The starting design is an antibody Fv modelled against a C-type lysozyme inhibitor domain-containing protein from Methylophilus sp. TWE2.

Target: MKSVTYLGTFAATFLILCTGCSHKIEETYESISNPKLKLEINNKEATISSDSGSIKYEVAASGSNGFRLKRPGSSYELGFDRQGNTWVCDQCVQPEHTLPTTWEKK

Starting design: VH: EVQLVQSGAEVKKPGASVKVSCKASGYTFTEYFYHWVRQAPGQGLEWMGRIVALIGNTNYAQKFQGRVTMTRDTSISTAYMELSRLRSDDTAVYYCARSGFEYWGQGTLVTVSS VL: QSVLTQPPSVSEAPRQRVTISCSGSSSIFEDYAIHWYQQLPGKAPKLLIYYDDKRVAGVSDRFSGSKSGTSASLAISGLQSEDEADYYCAATNKISSSTVFGGGTKLTVL

This is the structural model for those sequences.
């Protein structure tokens, strides 16, 4: 869910709310404890990848304080909460699904 | 092989503080965060907060804000929970649990009595 | 002060099925994942079901979880005497992992 243009003045009818959509966000994060694990966000999609494979997610929300990733068809979400220069993901540790909890933006 | 071993039982007077330790073994301590959960006699489980081992950041349940301090010492793979200004209704078994809640310490009984 | 309501106790005969309920507000059930724990007397809690309906590896398939609306359920089929325990639901915030536990349900196998 990306929308248009909060940041600007807006006459947009659907103005409602989320600022802007018309721009593509491209961000890269690395696990602090395992730098071979990378998280790349491109607009509405995210990929967590390593030397041995990757998993795709939807970006459920994003902003200056963090972002949330979701697997399609699942209630399971990964919330990345910004703590200074570190993004903390409490939900990254789950039974049978263990990803590092601390990430940094590159 | 994953283990969380907690410090022994304690008896405290009202107004004192208690610090419970939780030593991890069998894995890399700093890859996880640690919850603290307590259980008063005959009562249910109560979440107190968690600490991210690598960076030391904490998130406390509102009920315990101002009385609880969670810390860790990464050199000895140990998490700590300190509760101050104890009162009789703080009598409980205190558990640490690794993130994901699959692995729990054995519990530490803290008794607060005059 | 549990925001999650469980019956204080349930009982059922061996080999039968029992369901333990957990209810709360719509905001809890929308923004939080539901987990279920078994606590045997004198033991630390054991995670059975996480994220509403996912069973932990090694937990018997006699245990199942579900979530609908403002209610979640733990079902135990083929009841055995060793299932006699306290059972807790918990709601964990999907972002911060702030957690609340239900009041617990004592299961008796008659």
């Amino acid at each position: 869910m990306k929308s248009v243009t909060y940041l600007g003045t807006f006459a947009a009818t659907f103005l409602i709310l989320c600022t802007g959509c018309s721009h593509k966000i491209e961000e890269t994060y690395e696990s602090i404890s395992n730098p071979k694990l990378k998280l790349e966000i491109n607009n509405k999609e995210a990929t967590i990848s390593s030397d041995s494979g990757s998993i795709k997610y939807e970006v459920a929300a994003s902003g200056s304080n963090g972002f949330r990733l979701k697997r399609p068809g699942s209630s399971y979400e990964l919330g990345f909460d910004r703590q200074g220069n570190t993004w903390v993901c409490d939900q990254c540790v789950q039974p049978e699904h263990t990803l590092p909890t601390t990430w940094e933006k590159k | 092989e994953v283990q969380l071993v907690q410090s022994g039982a304690e008896v405290k007077k009202p107004g004192a503080s208690v610090k419970v330790s939780c030593k991890a073994s069998g894995y890399t301590f700093t890859e996880y965060f640690y919850h603290w959960v307590r259980q008063a006699p005959g009562q249910g489980l109560e979440w107190m907060g968690r600490i991210v081992a690598l960076i030391g950041n904490t998130n406390y349940a509102q009920k315990f804000q101002g009385r609880v301090t969670m810390t860790r010492d990464t050199s000895i793979s140990t998490a700590y929970m300190e509760l101050s200004r104890l009162r009789s209704d703080d009598t409980a078994v205190y558990y640490c649990a690794r993130s994901g809640f699959e692995y729990w310490g054995q519990g530490t009984l803290v008794t607060v009595s005059s | 002060q549990s925001v999650l309501t469980q019956p204080p106790s349930v009982s059922e005969a061996p080999r039968q099925r029992v369901t333990i309920s957990c209810s709360g507000s719509s905001s809890i059930f929308e923004d939080y994942a539901i987990h279920w724990y078994q606590q045997l007397p004198g033991k630390a809690p054991k995670l059975l079901i996480y994220y509403d309906d996912k069973r932990v590896a090694g937990v018997s398939d006699r245990f199942s979880g579900s979530k609908s609306g403002t209610s979640a359920s733990l079902a135990i089929s083929g009841l055995q005497s060793e299932d006699e325990a306290d059972y807790y639901c918990a709601a964990t915030n999907k972002i911060s992992s702030s957690t609340v536990f239900g009041g617990g349900t004592k299961l008796t196998v008659l």

Binder residues carry H: (heavy) or L: (light), target residues have no prefix, and numbering is sequential along each chain. H:F33, H:R50 and L:S97 gather around D90, while H:L54 rests on I32 and T102. L:Y50 lies against Q94 and P95, and L:Y51 against S75 and Y76. All structures and outcomes here are computed, not measured. Each variant is compared with its parent, the best design so far.

## L:Y50→K and L:Y51→Q

Would these mutations make a stronger or weaker binder? Much weaker, by prediction. Both tyrosines pack against the target and hydrogen-bond to its backbone, at P95 and E77 respectively. Flexible polar side chains may replace those rings poorly, though the variant has no reliable pose to confirm it.

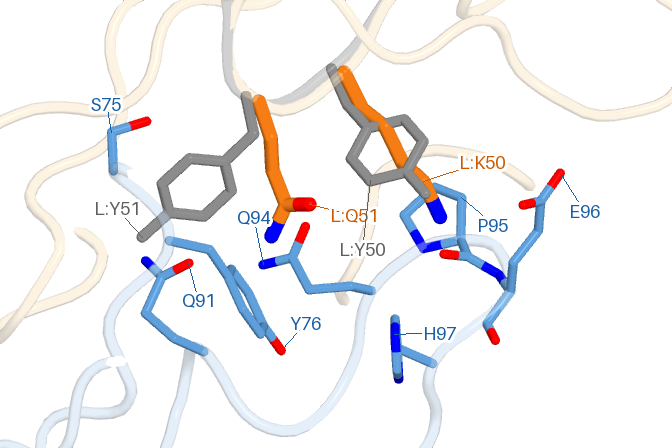
L:Y50→K and L:Y51→Q are overlaid on the parent's pose near Y76 and P95, with old side chains gray, new ones orange and target residues blue. These views use one predicted model apiece and draw its polar contacts as dashes; the text follows the consensus of the predictions, so the two can differ.

## L:Y50→R and L:I95→R

After these mutations, is binding more or less avid? Far less, the model suggests. In the parent, L:Y50 covers Q94 and P95, and L:I95 touches R68. The variant cannot be placed confidently; losing the ring and bringing positive charge toward R68 are both plausible costs.

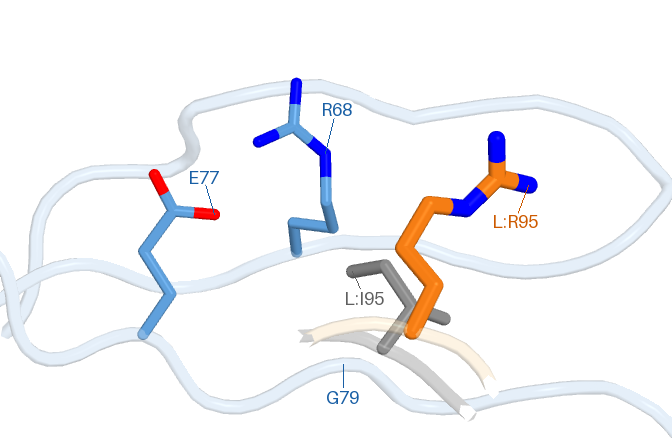
L:I95→R is overlaid on the parent's pose near R68 and E77.

## H:G100→A and L:S97→T

Which word fits this variant, stronger or weaker? Neither: predicted binding is about equal, and the parent stays. Alanine reaches V93, Q94 and P95 where glycine only grazes V93, and threonine keeps serine's contact with D90. Packing lost elsewhere, on T101, P95 and S75, may offset the gain.

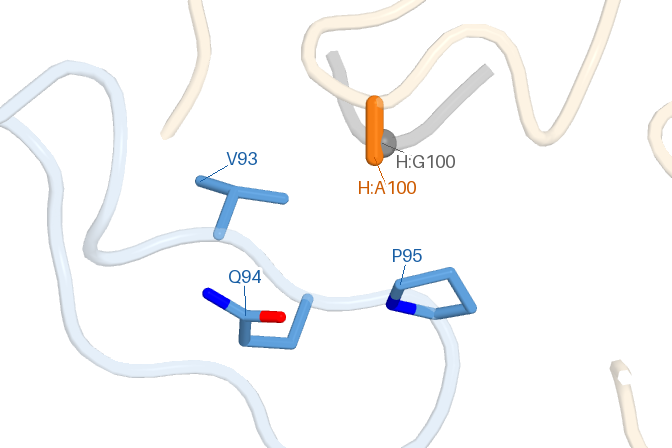
H:G100→A is shown beside V93, Q94 and P95.

## H:F33→L and L:K54→I

Is this variant worth synthesizing for tighter binding? Likely yes: it is predicted to bind better and becomes the parent. Leucine keeps the ring's contact with D90 but loses T101. L:K54 brushes S74, whereas isoleucine has no consistent partner. These contacts do not explain the gain.

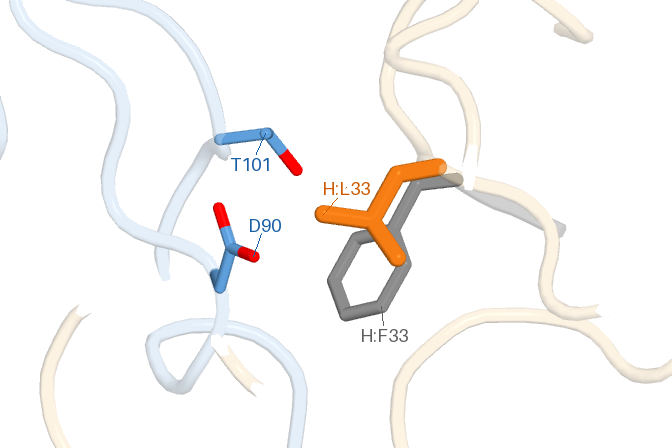
H:F33→L is shown with D90 and T101.

## H:R50→F and L:Y51→L

Would you call this a stronger or weaker binder? Far weaker, as modelled, with no dependable pose. Phenylalanine cannot keep arginine's salt bridge to D90, nor leucine the tyrosine's hydrogen bond to the E77 backbone. Either mutation could be responsible.

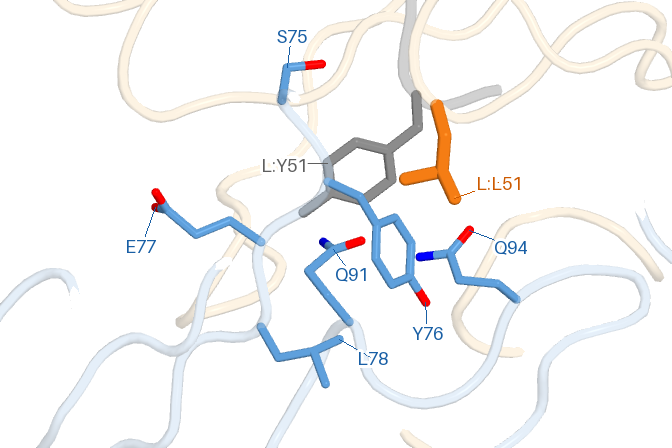
L:Y51→L is overlaid on the parent's pose near S75, Y76 and E77.

## H:L54→Y and L:D31→G

Does this variant bind more or less avidly? Much less, in the prediction. Tyrosine keeps leucine's contact with I32 but loses T102, and glycine removes a negative charge at the fringe of R68. Contacts shift elsewhere too, with H:E102 leaving P95, so the bulky ring may disturb the overall fit.

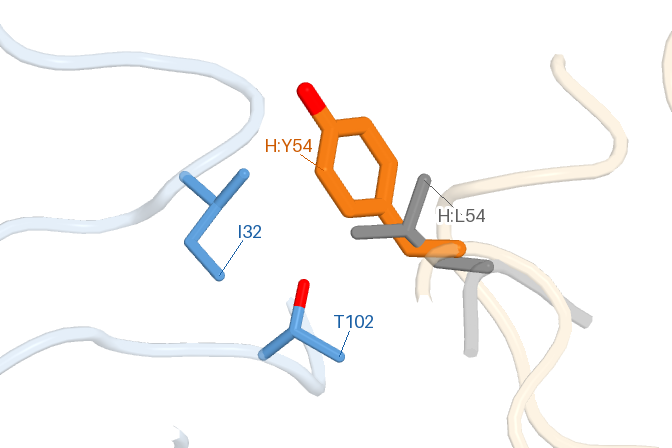
H:L54→Y is shown with I32 and T102.

## H:L33→I and H:L54→N

Stronger or weaker: which applies here? Stronger, by prediction, and both mutations carry forward. H:I33 extends leucine's packing from D90 to V88 and T101. H:N54 trades nonpolar contact with I32 and T102 for a hydrogen bond to T102. H:R50 moves its salt bridge from D90 to D81, while H:H35 and H:S99 hydrogen-bond to D90. Both the differently branched side chain and the new polar pairings may help.

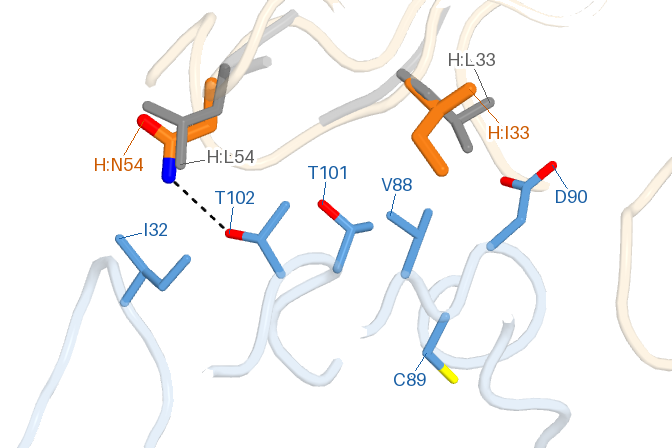
H:L33→I and H:L54→N are shown with V88, D90, T101 and T102.

## H:I33→H and L:S96→M

Is this one worth making for a tighter grip? No, predicted binding is far worse, and no clear pose emerges. A polar ring may fit poorly in isoleucine's place against V88, D90 and T101. Methionine also adds bulk where serine just skims D81.

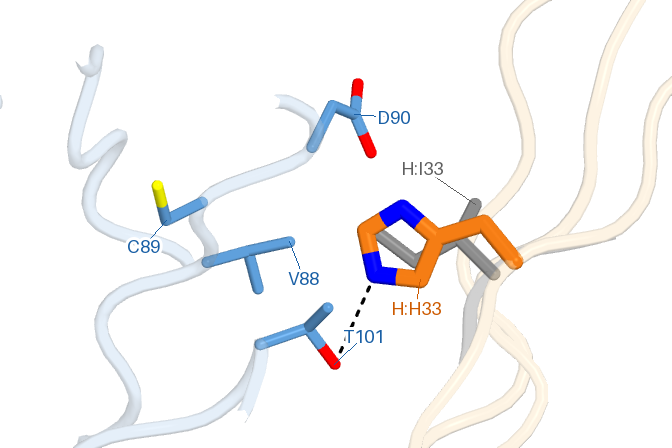
H:I33→H is shown with V88, D90 and T101.

## H:N54→V and L:I95→F

Would these mutations strengthen or weaken binding? Weaken it, the model predicts. Valine touches T102 but lacks asparagine's hydrogen bond, a plausible cost. Phenylalanine keeps G66 and R68 while exchanging D81 for F67, and H:R50 loses its bridge to D81.

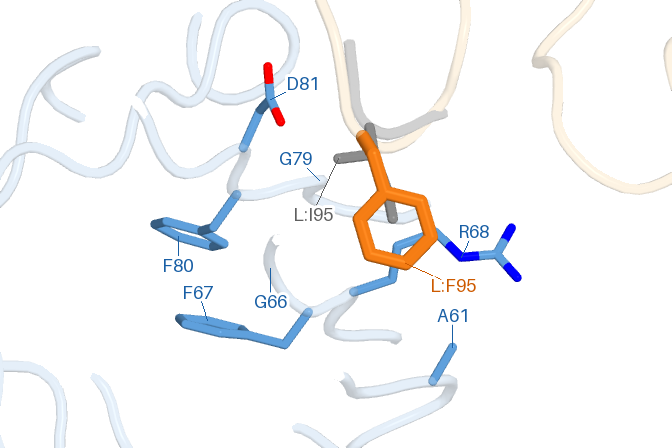
L:I95→F is shown with G66, F67, R68 and D81.

## H:E31→W and H:Y32→F

Is binding now more or less avid? More, as computed, making this the new parent. Tryptophan gives up glutamate's hydrogen bond to S33 but packs across S33, T98, L99 and P100, its backbone still bonded to T101. Phenylalanine keeps V93 and adds T98. Broader coverage of this partly nonpolar loop probably helps, though neither mutation is tested alone.

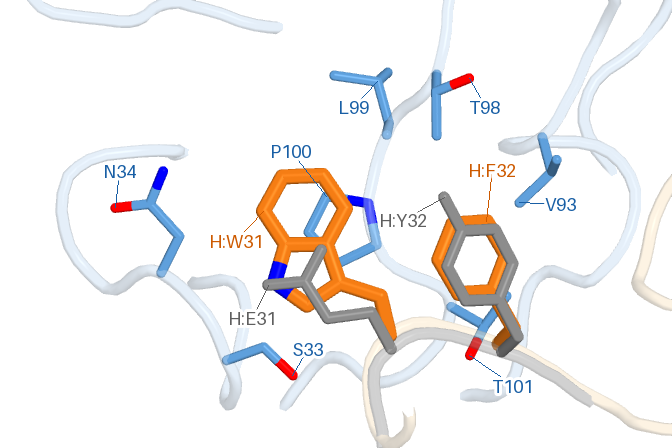
H:E31→W and H:Y32→F are shown with S33, V93 and T98 through T101.

## H:F32→I and L:Y51→W

Does this variant merit synthesis for tighter binding? No, it is expected to bind far worse. Isoleucine removes the ring lying on V93 and T98, while tryptophan may be too large for tyrosine's place against S75, Y76, E77 and Q91. Without a trustworthy pose, the cause stays uncertain.

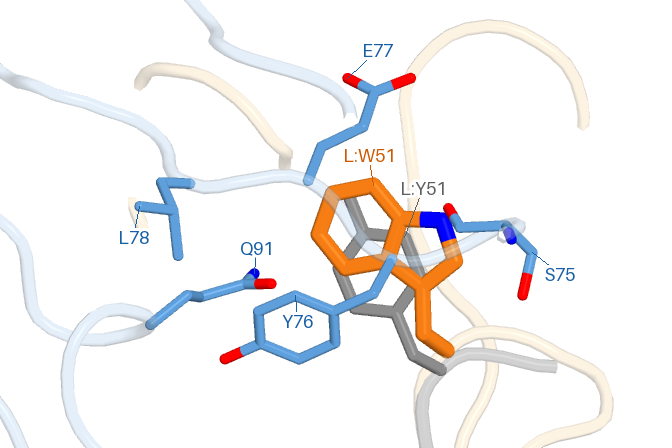
L:Y51→W is overlaid on the parent's pose near Y76, E77 and Q91.

## H:F32→V and L:A57→T

Would the result be a stronger or weaker binder? Neither; it is modelled as comparable, so the parent stays. Valine keeps V93, but both it and H:W31 lose T98. Threonine adds a hydrogen bond to E96, which alanine only touches, perhaps compensating.

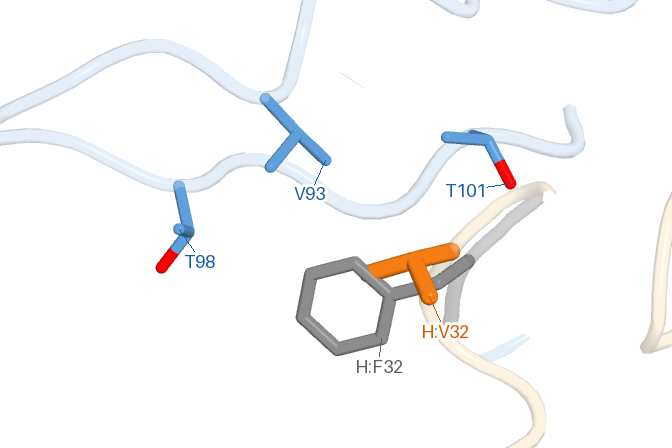
H:F32→V is shown with V93, T98 and T101.

## L:I54→L and L:I95→F

Does the Fv now hold on more or less avidly? Neither, apparently: predicted binding is similar, and the parent is kept. Leucine preserves contact with Y76, and phenylalanine adds G66 and F67 to R68 and D81. Its tolerance here points toward H:N54→V as the earlier liability, although the parents differ.

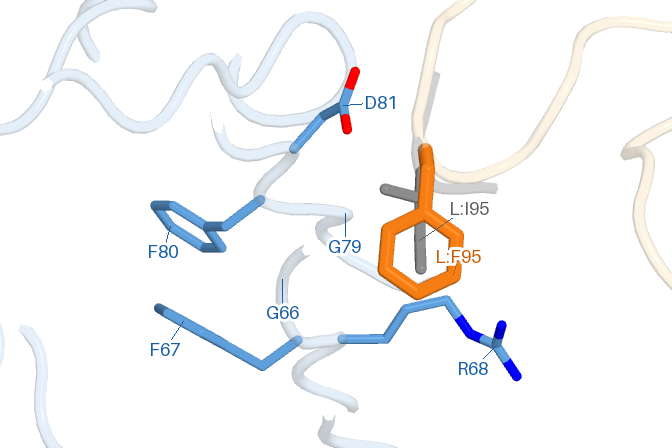
L:I95→F is shown beside G66, F67, R68 and D81.

## H:W31→F and H:G100→K

Which describes this pair, stronger or weaker? Much weaker in the model, which finds no convincing pose. Phenylalanine offers the T98–P100 stretch less surface than tryptophan. Lysine may crowd the spot where glycine approaches D90 and V93, despite its complementary charge to D90.

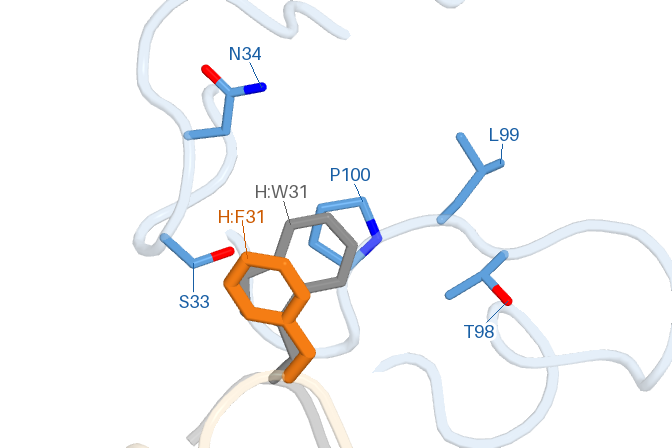
H:W31→F is shown with S33, T98, L99 and P100.

## L:Y51→F and L:D52→E

Is this worth synthesizing to tighten binding? Probably not; predicted binding looks unchanged, and the parent stays. Phenylalanine loses the hydrogen bond to the E77 backbone but keeps tyrosine's packing and adds Q94, suggesting that the ring matters more than its hydroxyl. Glutamate, like aspartate, only grazes S75.

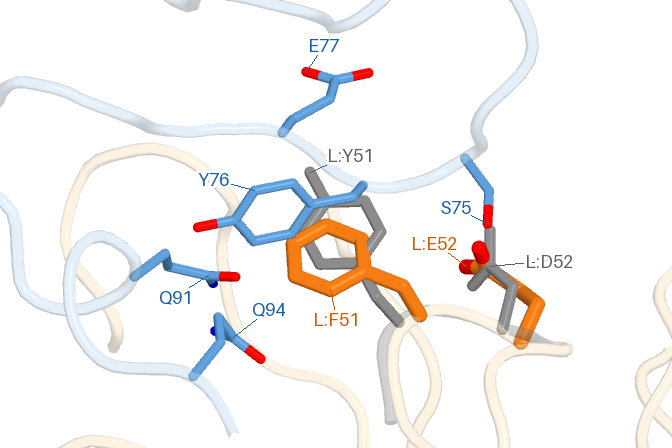
L:Y51→F and L:D52→E are shown with S75, Y76, E77 and Q94.

## What the target wants

Which design comes out best? The one carrying H:E31→W, H:Y32→F, H:F33→I, H:L54→N and L:K54→I, predicted to bind far better than the start, with a confidently modelled interface.

Final design: VH: EVQLVQSGAEVKKPGASVKVSCKASGYTFTWFIYHWVRQAPGQGLEWMGRIVANIGNTNYAQKFQGRVTMTRDTSISTAYMELSRLRSDDTAVYYCARSGFEYWGQGTLVTVSS VL: QSVLTQPPSVSEAPRQRVTISCSGSSSIFEDYAIHWYQQLPGKAPKLLIYYDDIRVAGVSDRFSGSKSGTSASLAISGLQSEDEADYYCAATNKISSSTVFGGGTKLTVL

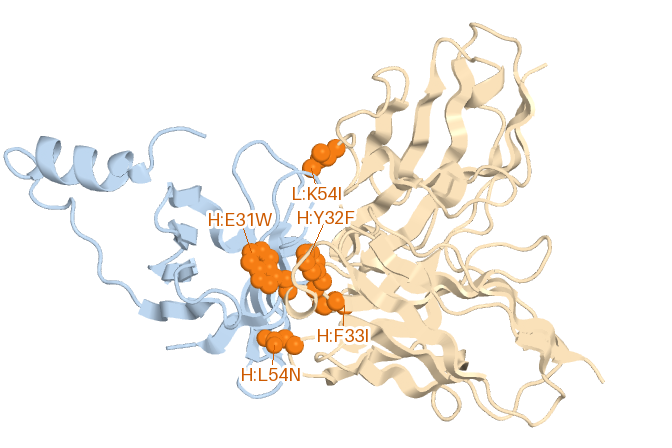
The final complex shows the target in pale blue, the binder in pale orange and the mutated side chains as orange spheres.

On the heavy chain, the predictions favor a broad aromatic at H:31 over T98–P100, a nonpolar side chain at H:32 against V93, a branched aliphatic at H:33 against V88, D90 and T101, and a small hydrogen-bonding partner for T102 at H:54. D90 takes hydrogen bonds from H:H35, H:S99 and L:S97, and appears not to need a salt bridge.

On the light chain, they favor tyrosine at L:50 against Y76, Q94 and P95, and tyrosine or phenylalanine at L:51 along S75–E77. Isoleucine or phenylalanine can serve at L:95 beside R68.

Because the mutations come in pairs, individual warnings are tentative. The predictions disfavor positive charge at L:50 or H:100, glutamine, leucine or tryptophan at L:51, histidine at H:33, and tyrosine or valine at H:54.